Scientist: The target is a resolvase/invertase-type recombinase catalytic domain-containing protein from Rhodobacterales: MSIIWGYILEAPGRPPLAKQREVMRALGVDMSEFGTCWHDKITKGSTRPRSQLTGRNDLLLAVMEGDKVVIAAPLCLGLSERDAAWLLAELAERKVEVTVNGDLDTIKPGDDHSDMLRRVASAHNVHHVRVAKAKARAKSK

The starting nanobody, numbered sequentially, is: EVQLVESGGGLVQTGDSLRLSCAASGSISSFPFMAWFRQAPGKQRELVARVDGSGSILYADFAKVRFTISRDTAKQTVYLQMSSLRPEDTAVYYCAVWWRSKLYWGQGTQVTVSS

The predicted pose of the binder on its target:
Amino acid sequence: MSIIWGYILEAPGRPPLAKQREVMRALGVDMSEFGTCWHDKITKGSTRPRSQLTGRNDLLLAVMEGDKVVIAAPLCLGLSERDAAWLLAELAERKVEVTVNGDLDTIKPGDDHSDMLRRVASAHNVHHVRVAKAKARAKSK
Amino acid sequence: EVQLVESGGGLVQTGDSLRLSCAASGSISSFPFMAWFRQAPGKQRELVARVDGSGSILYADFAKVRFTISRDTAKQTVYLQMSSLRPEDTAVYYCAVWWRSKLYWGQGTQVTVSS
């Protein structure tokens, strides 16, 4: 029997935990204490996502061909564009279906990733601009 | 906190069989899955087989023919029956469960297959 896994990434610029949990429930992830949702929380920037995102590492150990992974938003795939692209490639290698932000963004094994990668790039660019604006406001005070 | 205890490892010869056991401190039917992993020297830990709470089983490709996972819910124990063992099966075998957003690991049991 295939499993529907959830992955929650709490980090700056990502949706709040409650919103990510709502997406997981809506897409059939068991959110009980016996459910299959993995979770990472990063409060500071990280340049080493593959060592820092231990929940994501455990997810990659646990998934098998035919499983499904649910992610709440493109920014929740990773801590950078490169990191998110890496995760998508790893899940594709394992022949795992990936759904990002509901049914609108389901990627099946063998599907092209170009549209999702463009959305990931756009989400990271918006986030970077917001961080730069916040830093500029803090300095002008 | 989940406690897992593996047993049944040892030194065997090519072609032999071994049965590994993993006793859990909780109800194994309540976990999303229990699994066997293995880690050979200098290699990454890899999934061997998993069984979910309903008893559904999946195997890694290398394990499908020679290994059998099973469970005894009365004893809260998961087994890995390994047959036709080969030197490349030499590894530390780990039991794991997923619970409360985390993998919990046993201490591991060494399996060594001599030629």

Colleague: All structures and outcomes here are computed predictions, not measurements.

Scientist: How do R100H and L103V affect the starting binder?

Colleague: The mutant probably underperforms it, and the model cannot place it reliably. In the parent sequence, CDR3's Arg100 forms a salt bridge with target Glu33, while Leu103 rests against target Trp38 and Asp58. The shorter replacements may not reach those partners.

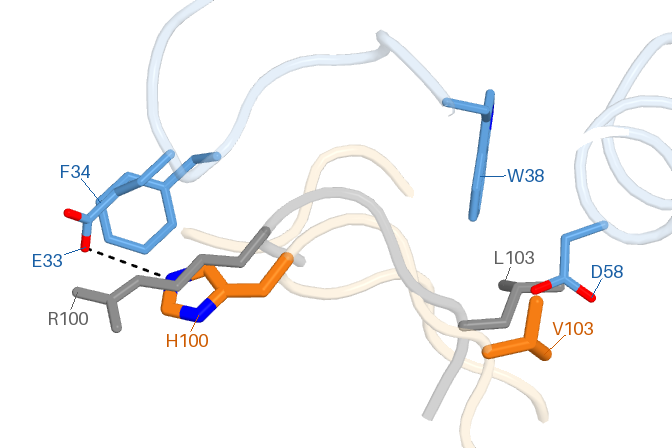
R100H and L103V near target Glu33, Trp38 and Asp58, with old side chains gray, new ones orange and target residues blue. Throughout, dashed lines are the polar contacts of just the one model drawn; the text counts only contacts that most of the models share.

Scientist: What is the net effect of G53R, I57A and L58S in CDR2?

Colleague: A large predicted gain, so this becomes the parent sequence. Ser58 keeps leucine's contact with target Met64 and adds a hydrogen bond to the target's Met1 backbone. Arg53 reaches target Phe34, which glycine did not, and Ala57 grazes Met1. Any of the three could contribute.

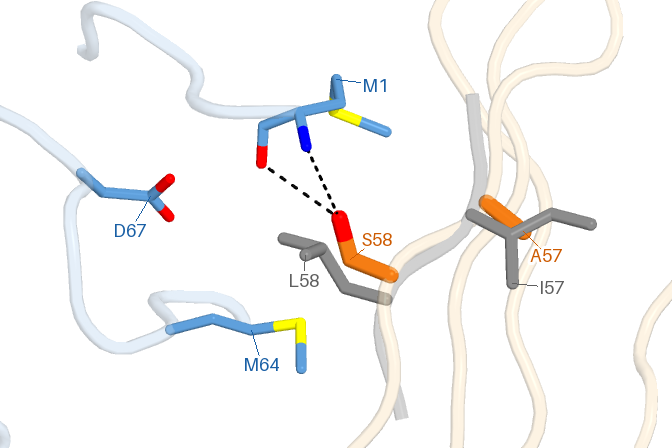
L58S and I57A near target Met1, Met64 and Asp67.

Scientist: With P32Y, S58M, W98F and L103Y, does it still hold on as well?

Colleague: No, it is predicted to hold far less well. Met58 cannot make serine's hydrogen bond. Tyr32 leaves target Phe34 for Ile3 and Thr36, Phe98 loses target Gly35, and Tyr103 trades target Asp58 for Ala62. The lost bond is one plausible cause.

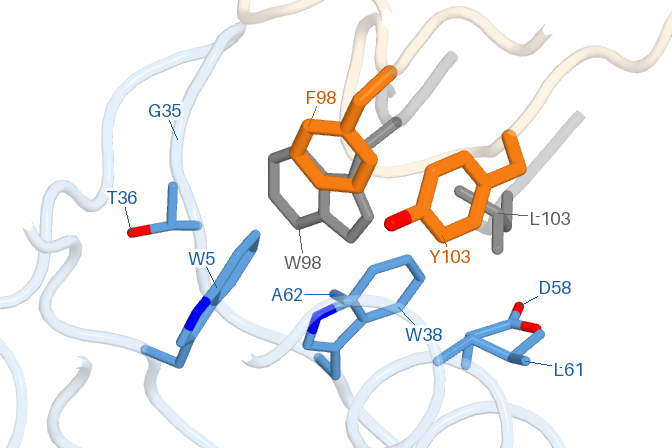
W98F and L103Y near target Trp5, Trp38 and Ala62.

Scientist: How do S30I and S58F compare with the parent sequence?

Colleague: They probably underperform it badly. Ile30 in CDR1 sits more firmly on target Phe34 than serine does, but Phe58 keeps only target Met64. Again the Met1 bond disappears, suggesting that a small hydroxyl side chain suits this spot.

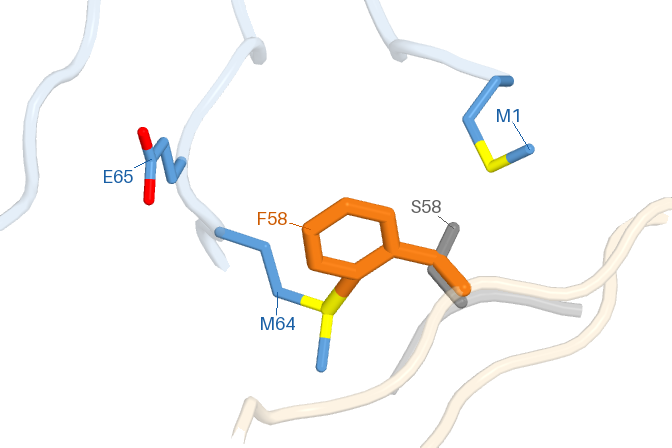
S58F near target Met1, Met64 and Glu65.

Scientist: What is the net effect of I28V and L103F?

Colleague: A predicted gain, and both carry forward. Phe103 keeps leucine's partners, target Trp38 and Asp58, and extends to Leu61 and Ala62. The broader ring plausibly covers this largely nonpolar patch better. Val28 also gains a contact with target Phe34, so the credit may be shared.

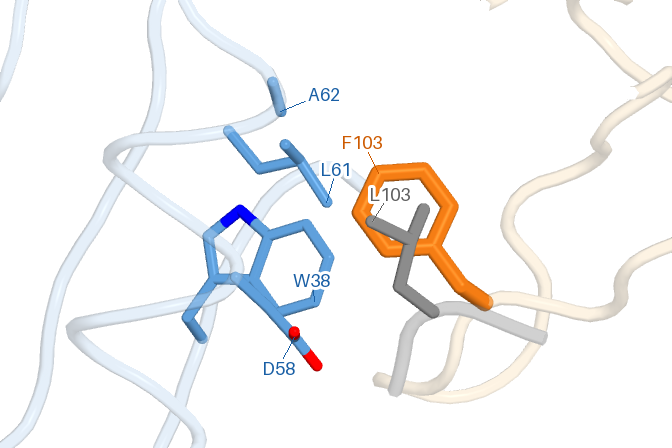
L103F near target Trp38, Asp58, Leu61 and Ala62.

Scientist: Does the mutant with P32I and R100N hold on as well?

Colleague: No, its predicted hold is weaker. Ile32 only brushes target Phe34 and Thr36, whereas proline nestles against Phe34. Asn100 keeps the backbone hydrogen bond to target Glu33 but loses arginine's packing there, along with a charge that complements glutamate.

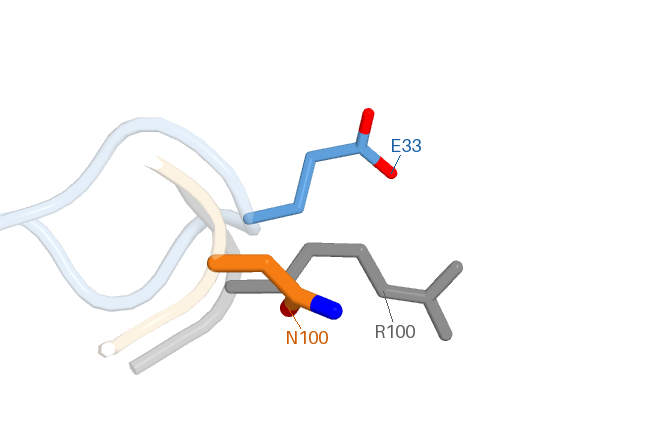
R100N beside target Glu33.

Scientist: How do P32L, F33L, W99G and K102S affect things?

Colleague: They probably outperform the parent sequence, so all four stay. Leu32 shifts from target Phe34 to Asp30, and Leu33 retains target Ile3 and Trp5. Gly99 gives up tryptophan's packing on Phe34, but the binder's Val2, Phe31 and Arg100 now meet that ring, perhaps because there is more room. Ser102 lightly touches target Trp38 and Asp58.

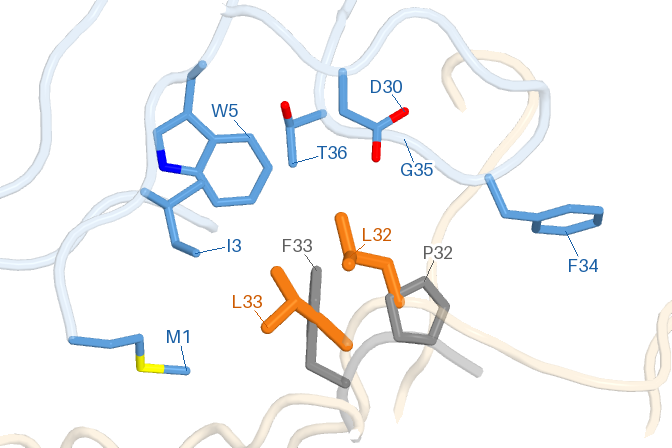
F33L and P32L near target Ile3, Trp5, Asp30 and Phe34.

Scientist: What do M34S, S54G and Y59W do overall?

Colleague: They bring a large predicted loss. Binder positions 34 and 54 make no stable contact before or after, and 59 just skims target Met64 either way, so their contacts don't explain it. Elsewhere, Val2 and Val28 leave target Phe34, and Leu32 leaves target Asp30.

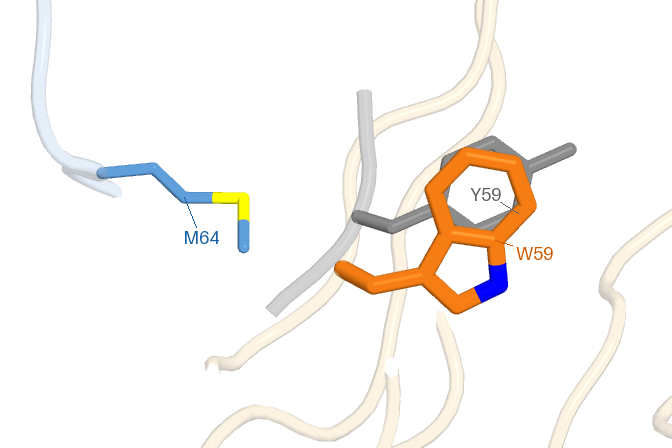
Y59W beside target Met64.

Scientist: Does it hold on as well with W98L and G99L?

Colleague: No, less well in the model. Leu98 retains tryptophan's partners, target Trp5 and Trp38. Leu99 settles on target Phe34 while the binder's Val2 and Phe31 lose it, which suggests that a side chain at 99 competes for that ring.

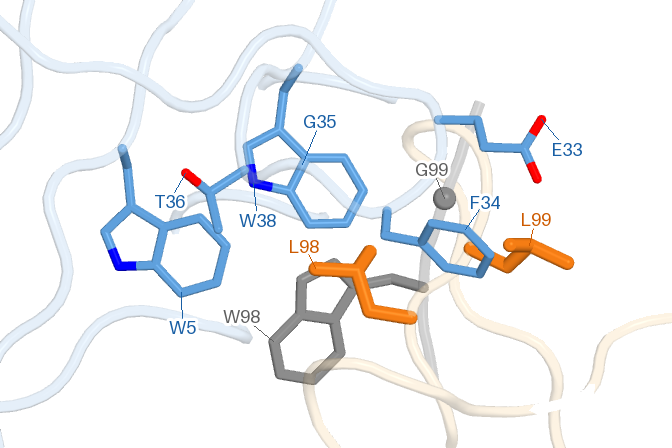
W98L and G99L near target Trp5, Phe34 and Trp38.

Scientist: How do D52E, S58Y and S102R compare?

Colleague: They probably fall far short of the parent sequence. Glu52 moves from target Met1 to Ile3, and Arg102 only grazes target Trp38. Tyr58 hydrogen-bonds to the target's Glu65 backbone instead of Met1. Losing those two Met1 contacts may outweigh the new bond.

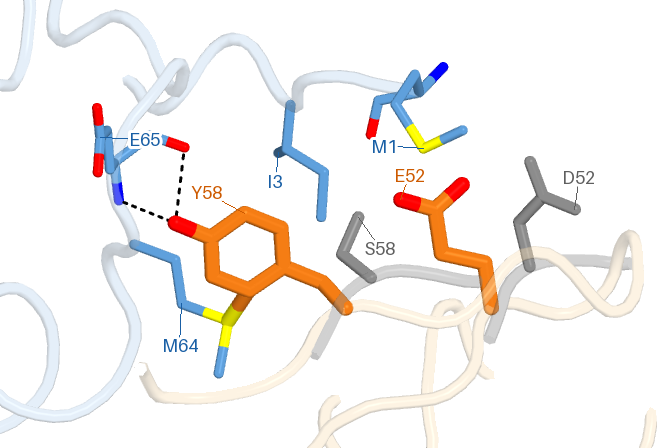
S58Y and D52E near target Met1, Ile3, Met64 and Glu65.

Scientist: What is the net effect of Y59W with W98A?

Colleague: Essentially none is predicted, so the parent sequence stays. Trp59 still skims target Met64. Ala98 loses target Trp5 and only brushes Trp38, but the binder's Leu32 gains a backbone hydrogen bond with target Phe34 and contact with Thr36, possibly compensating.

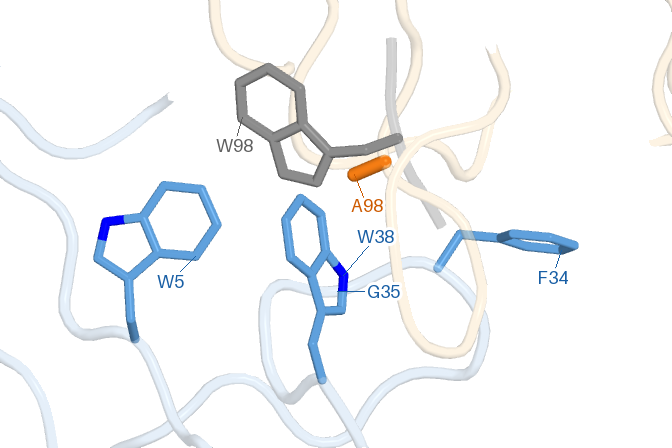
W98A near target Trp5, Phe34, Gly35 and Trp38.

Scientist: With S30T, Y59W and W98A together, does it hold on as well?

Colleague: Yes, about as well in the prediction, though it isn't adopted. Thr30 adds a faint touch on target Phe34, Trp59 changes little, and Ala98 rests on target Trp38. Leu32's new backbone bond reappears, while Arg100's to target Glu33 goes. Tryptophan at 98 seems dispensable in this setting.

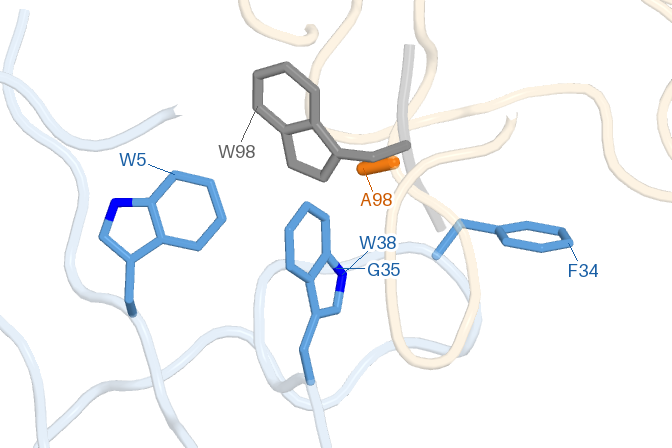
W98A beside target Trp5 and Trp38.

Scientist: How do G99V and F103Y affect the binder?

Colleague: It probably does much worse. Tyr103 adds hydrogen bonds to the target's backbone at Asp58 and Ala62 but stops packing on Ala62. Val99 takes up target Phe34 as Val2 and Arg100 lose it, and Ser101 switches its backbone partner from target His39 to Cys37. Crowding at 99 or a polar hydroxyl at 103 could be responsible.

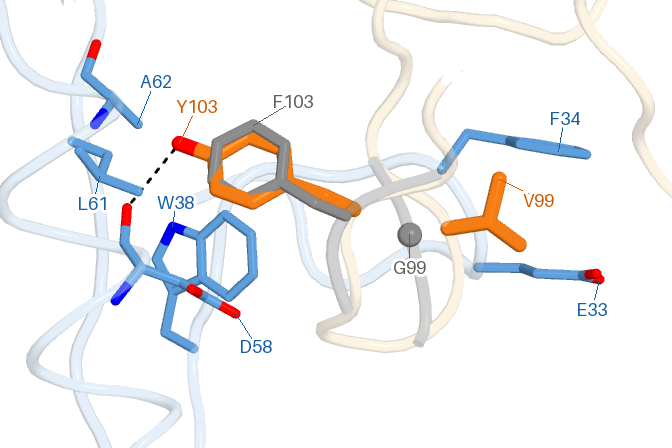
F103Y and G99V near target Phe34, Trp38, Asp58 and Ala62.

Scientist: What is the net result of L32F, S56T, A57S and S101V?

Colleague: A large predicted loss. Val101 lacks the hydroxyl with which serine bonds to the target's His39 backbone, and Phe32 leaves target Asp30 for Ile3 and Thr36. Arg100 also loses its salt bridge to target Glu33. Thr56 presses closer to target Met1 and Ser57 still grazes it, apparently without making up the difference.

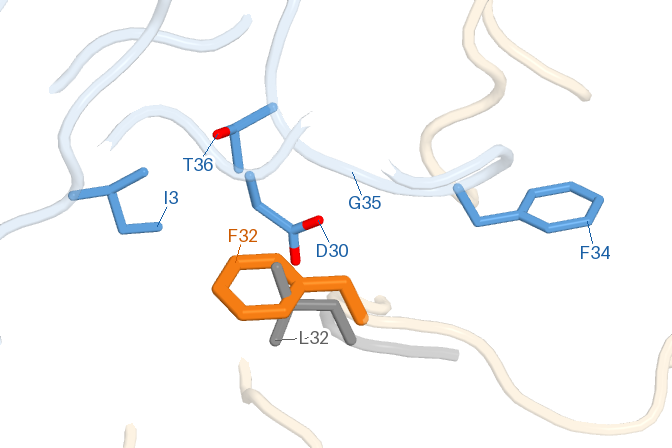
L32F near target Ile3, Asp30 and Thr36.

Scientist: Does the mutant with M34S, Y59W and W98A hold on as well?

Colleague: Yes, about equally by prediction, and the parent sequence stays. Ser34 remains out of contact, Trp59 skims target Met64, and Ala98 again loses target Trp5. This casts suspicion on S54G in the earlier loss with M34S and Y59W, although W98A might be masking their cost here.

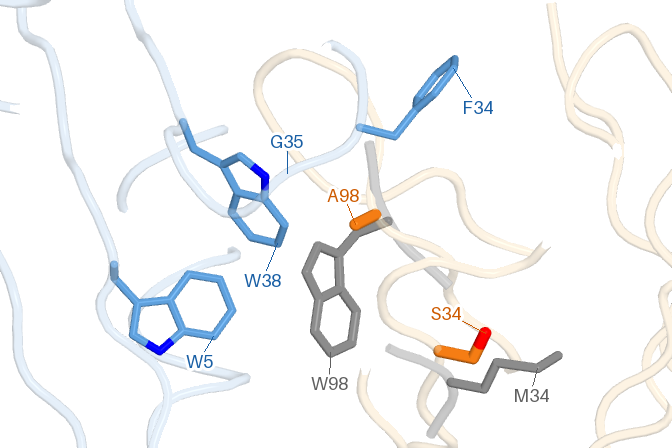
W98A and M34S with target Trp5, Phe34 and Trp38.

Scientist: How do A57Y, G99D and F103G compare?

Colleague: They probably underperform badly, and no dependable bound structure emerges. Gly103 removes the ring covering target Trp38, Leu61 and Ala62. Asp99 would put negative charge near target Glu33, and Tyr57 would add bulk beside target Met1, but these explanations are inferred from the parent sequence's structure.

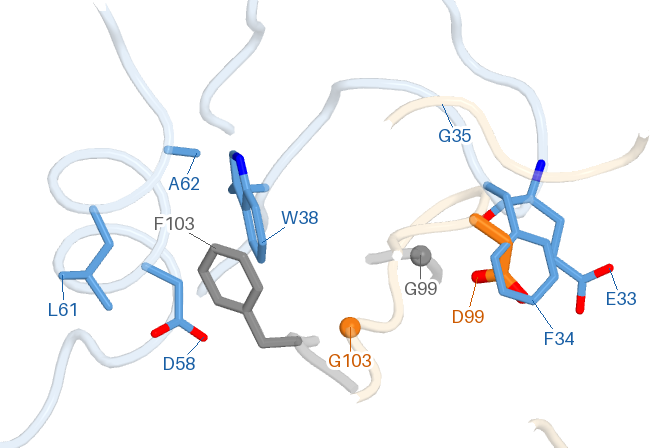
F103G and G99D laid onto the parent sequence's pose, near target Glu33, Trp38, Leu61 and Ala62.

Scientist: Which design is best overall?

Colleague: The one carrying I28V, P32L, F33L, G53R, I57A, L58S, W99G, K102S and L103F. It has a confidently modelled interface and is predicted to bind far better than the start: EVQLVESGGGLVQTGDSLRLSCAASGSVSSFLLMAWFRQAPGKQRELVARVDRSGSASYADFAKVRFTISRDTAKQTVYLQMSSLRPEDTAVYYCAVWGRSSFYWGQGTQVTVSS

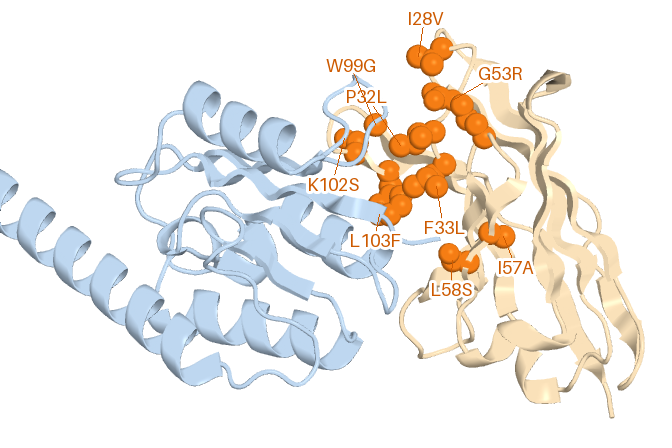
The whole final complex, with the target pale blue, the binder pale orange and side chains that differ from the start as orange spheres.

Scientist: What does this target want from a binder?

Colleague: The predictions favor nonpolar cover with a few well-placed polar groups, though edits came in combinations, so individual roles are inferred. On the binder, Phe103 covers target Trp38, Leu61 and Ala62, Leu33 meets target Ile3 and Trp5, and Val2, Val28 and Phe31 gather around target Phe34, seemingly helped by glycine at 99. Serines at 58 and 101 bond to the target backbone at Met1 and His39, while arginines at 50 and 100 pair with target Asp67 and Glu33. Position 98 can shrink to alanine, at least alongside Y59W.

The predictions argue against bulk at 58, aromatics at 32, restoring a side chain at 99, replacing Arg100 or Ser101, and putting tyrosine or a small residue at 103.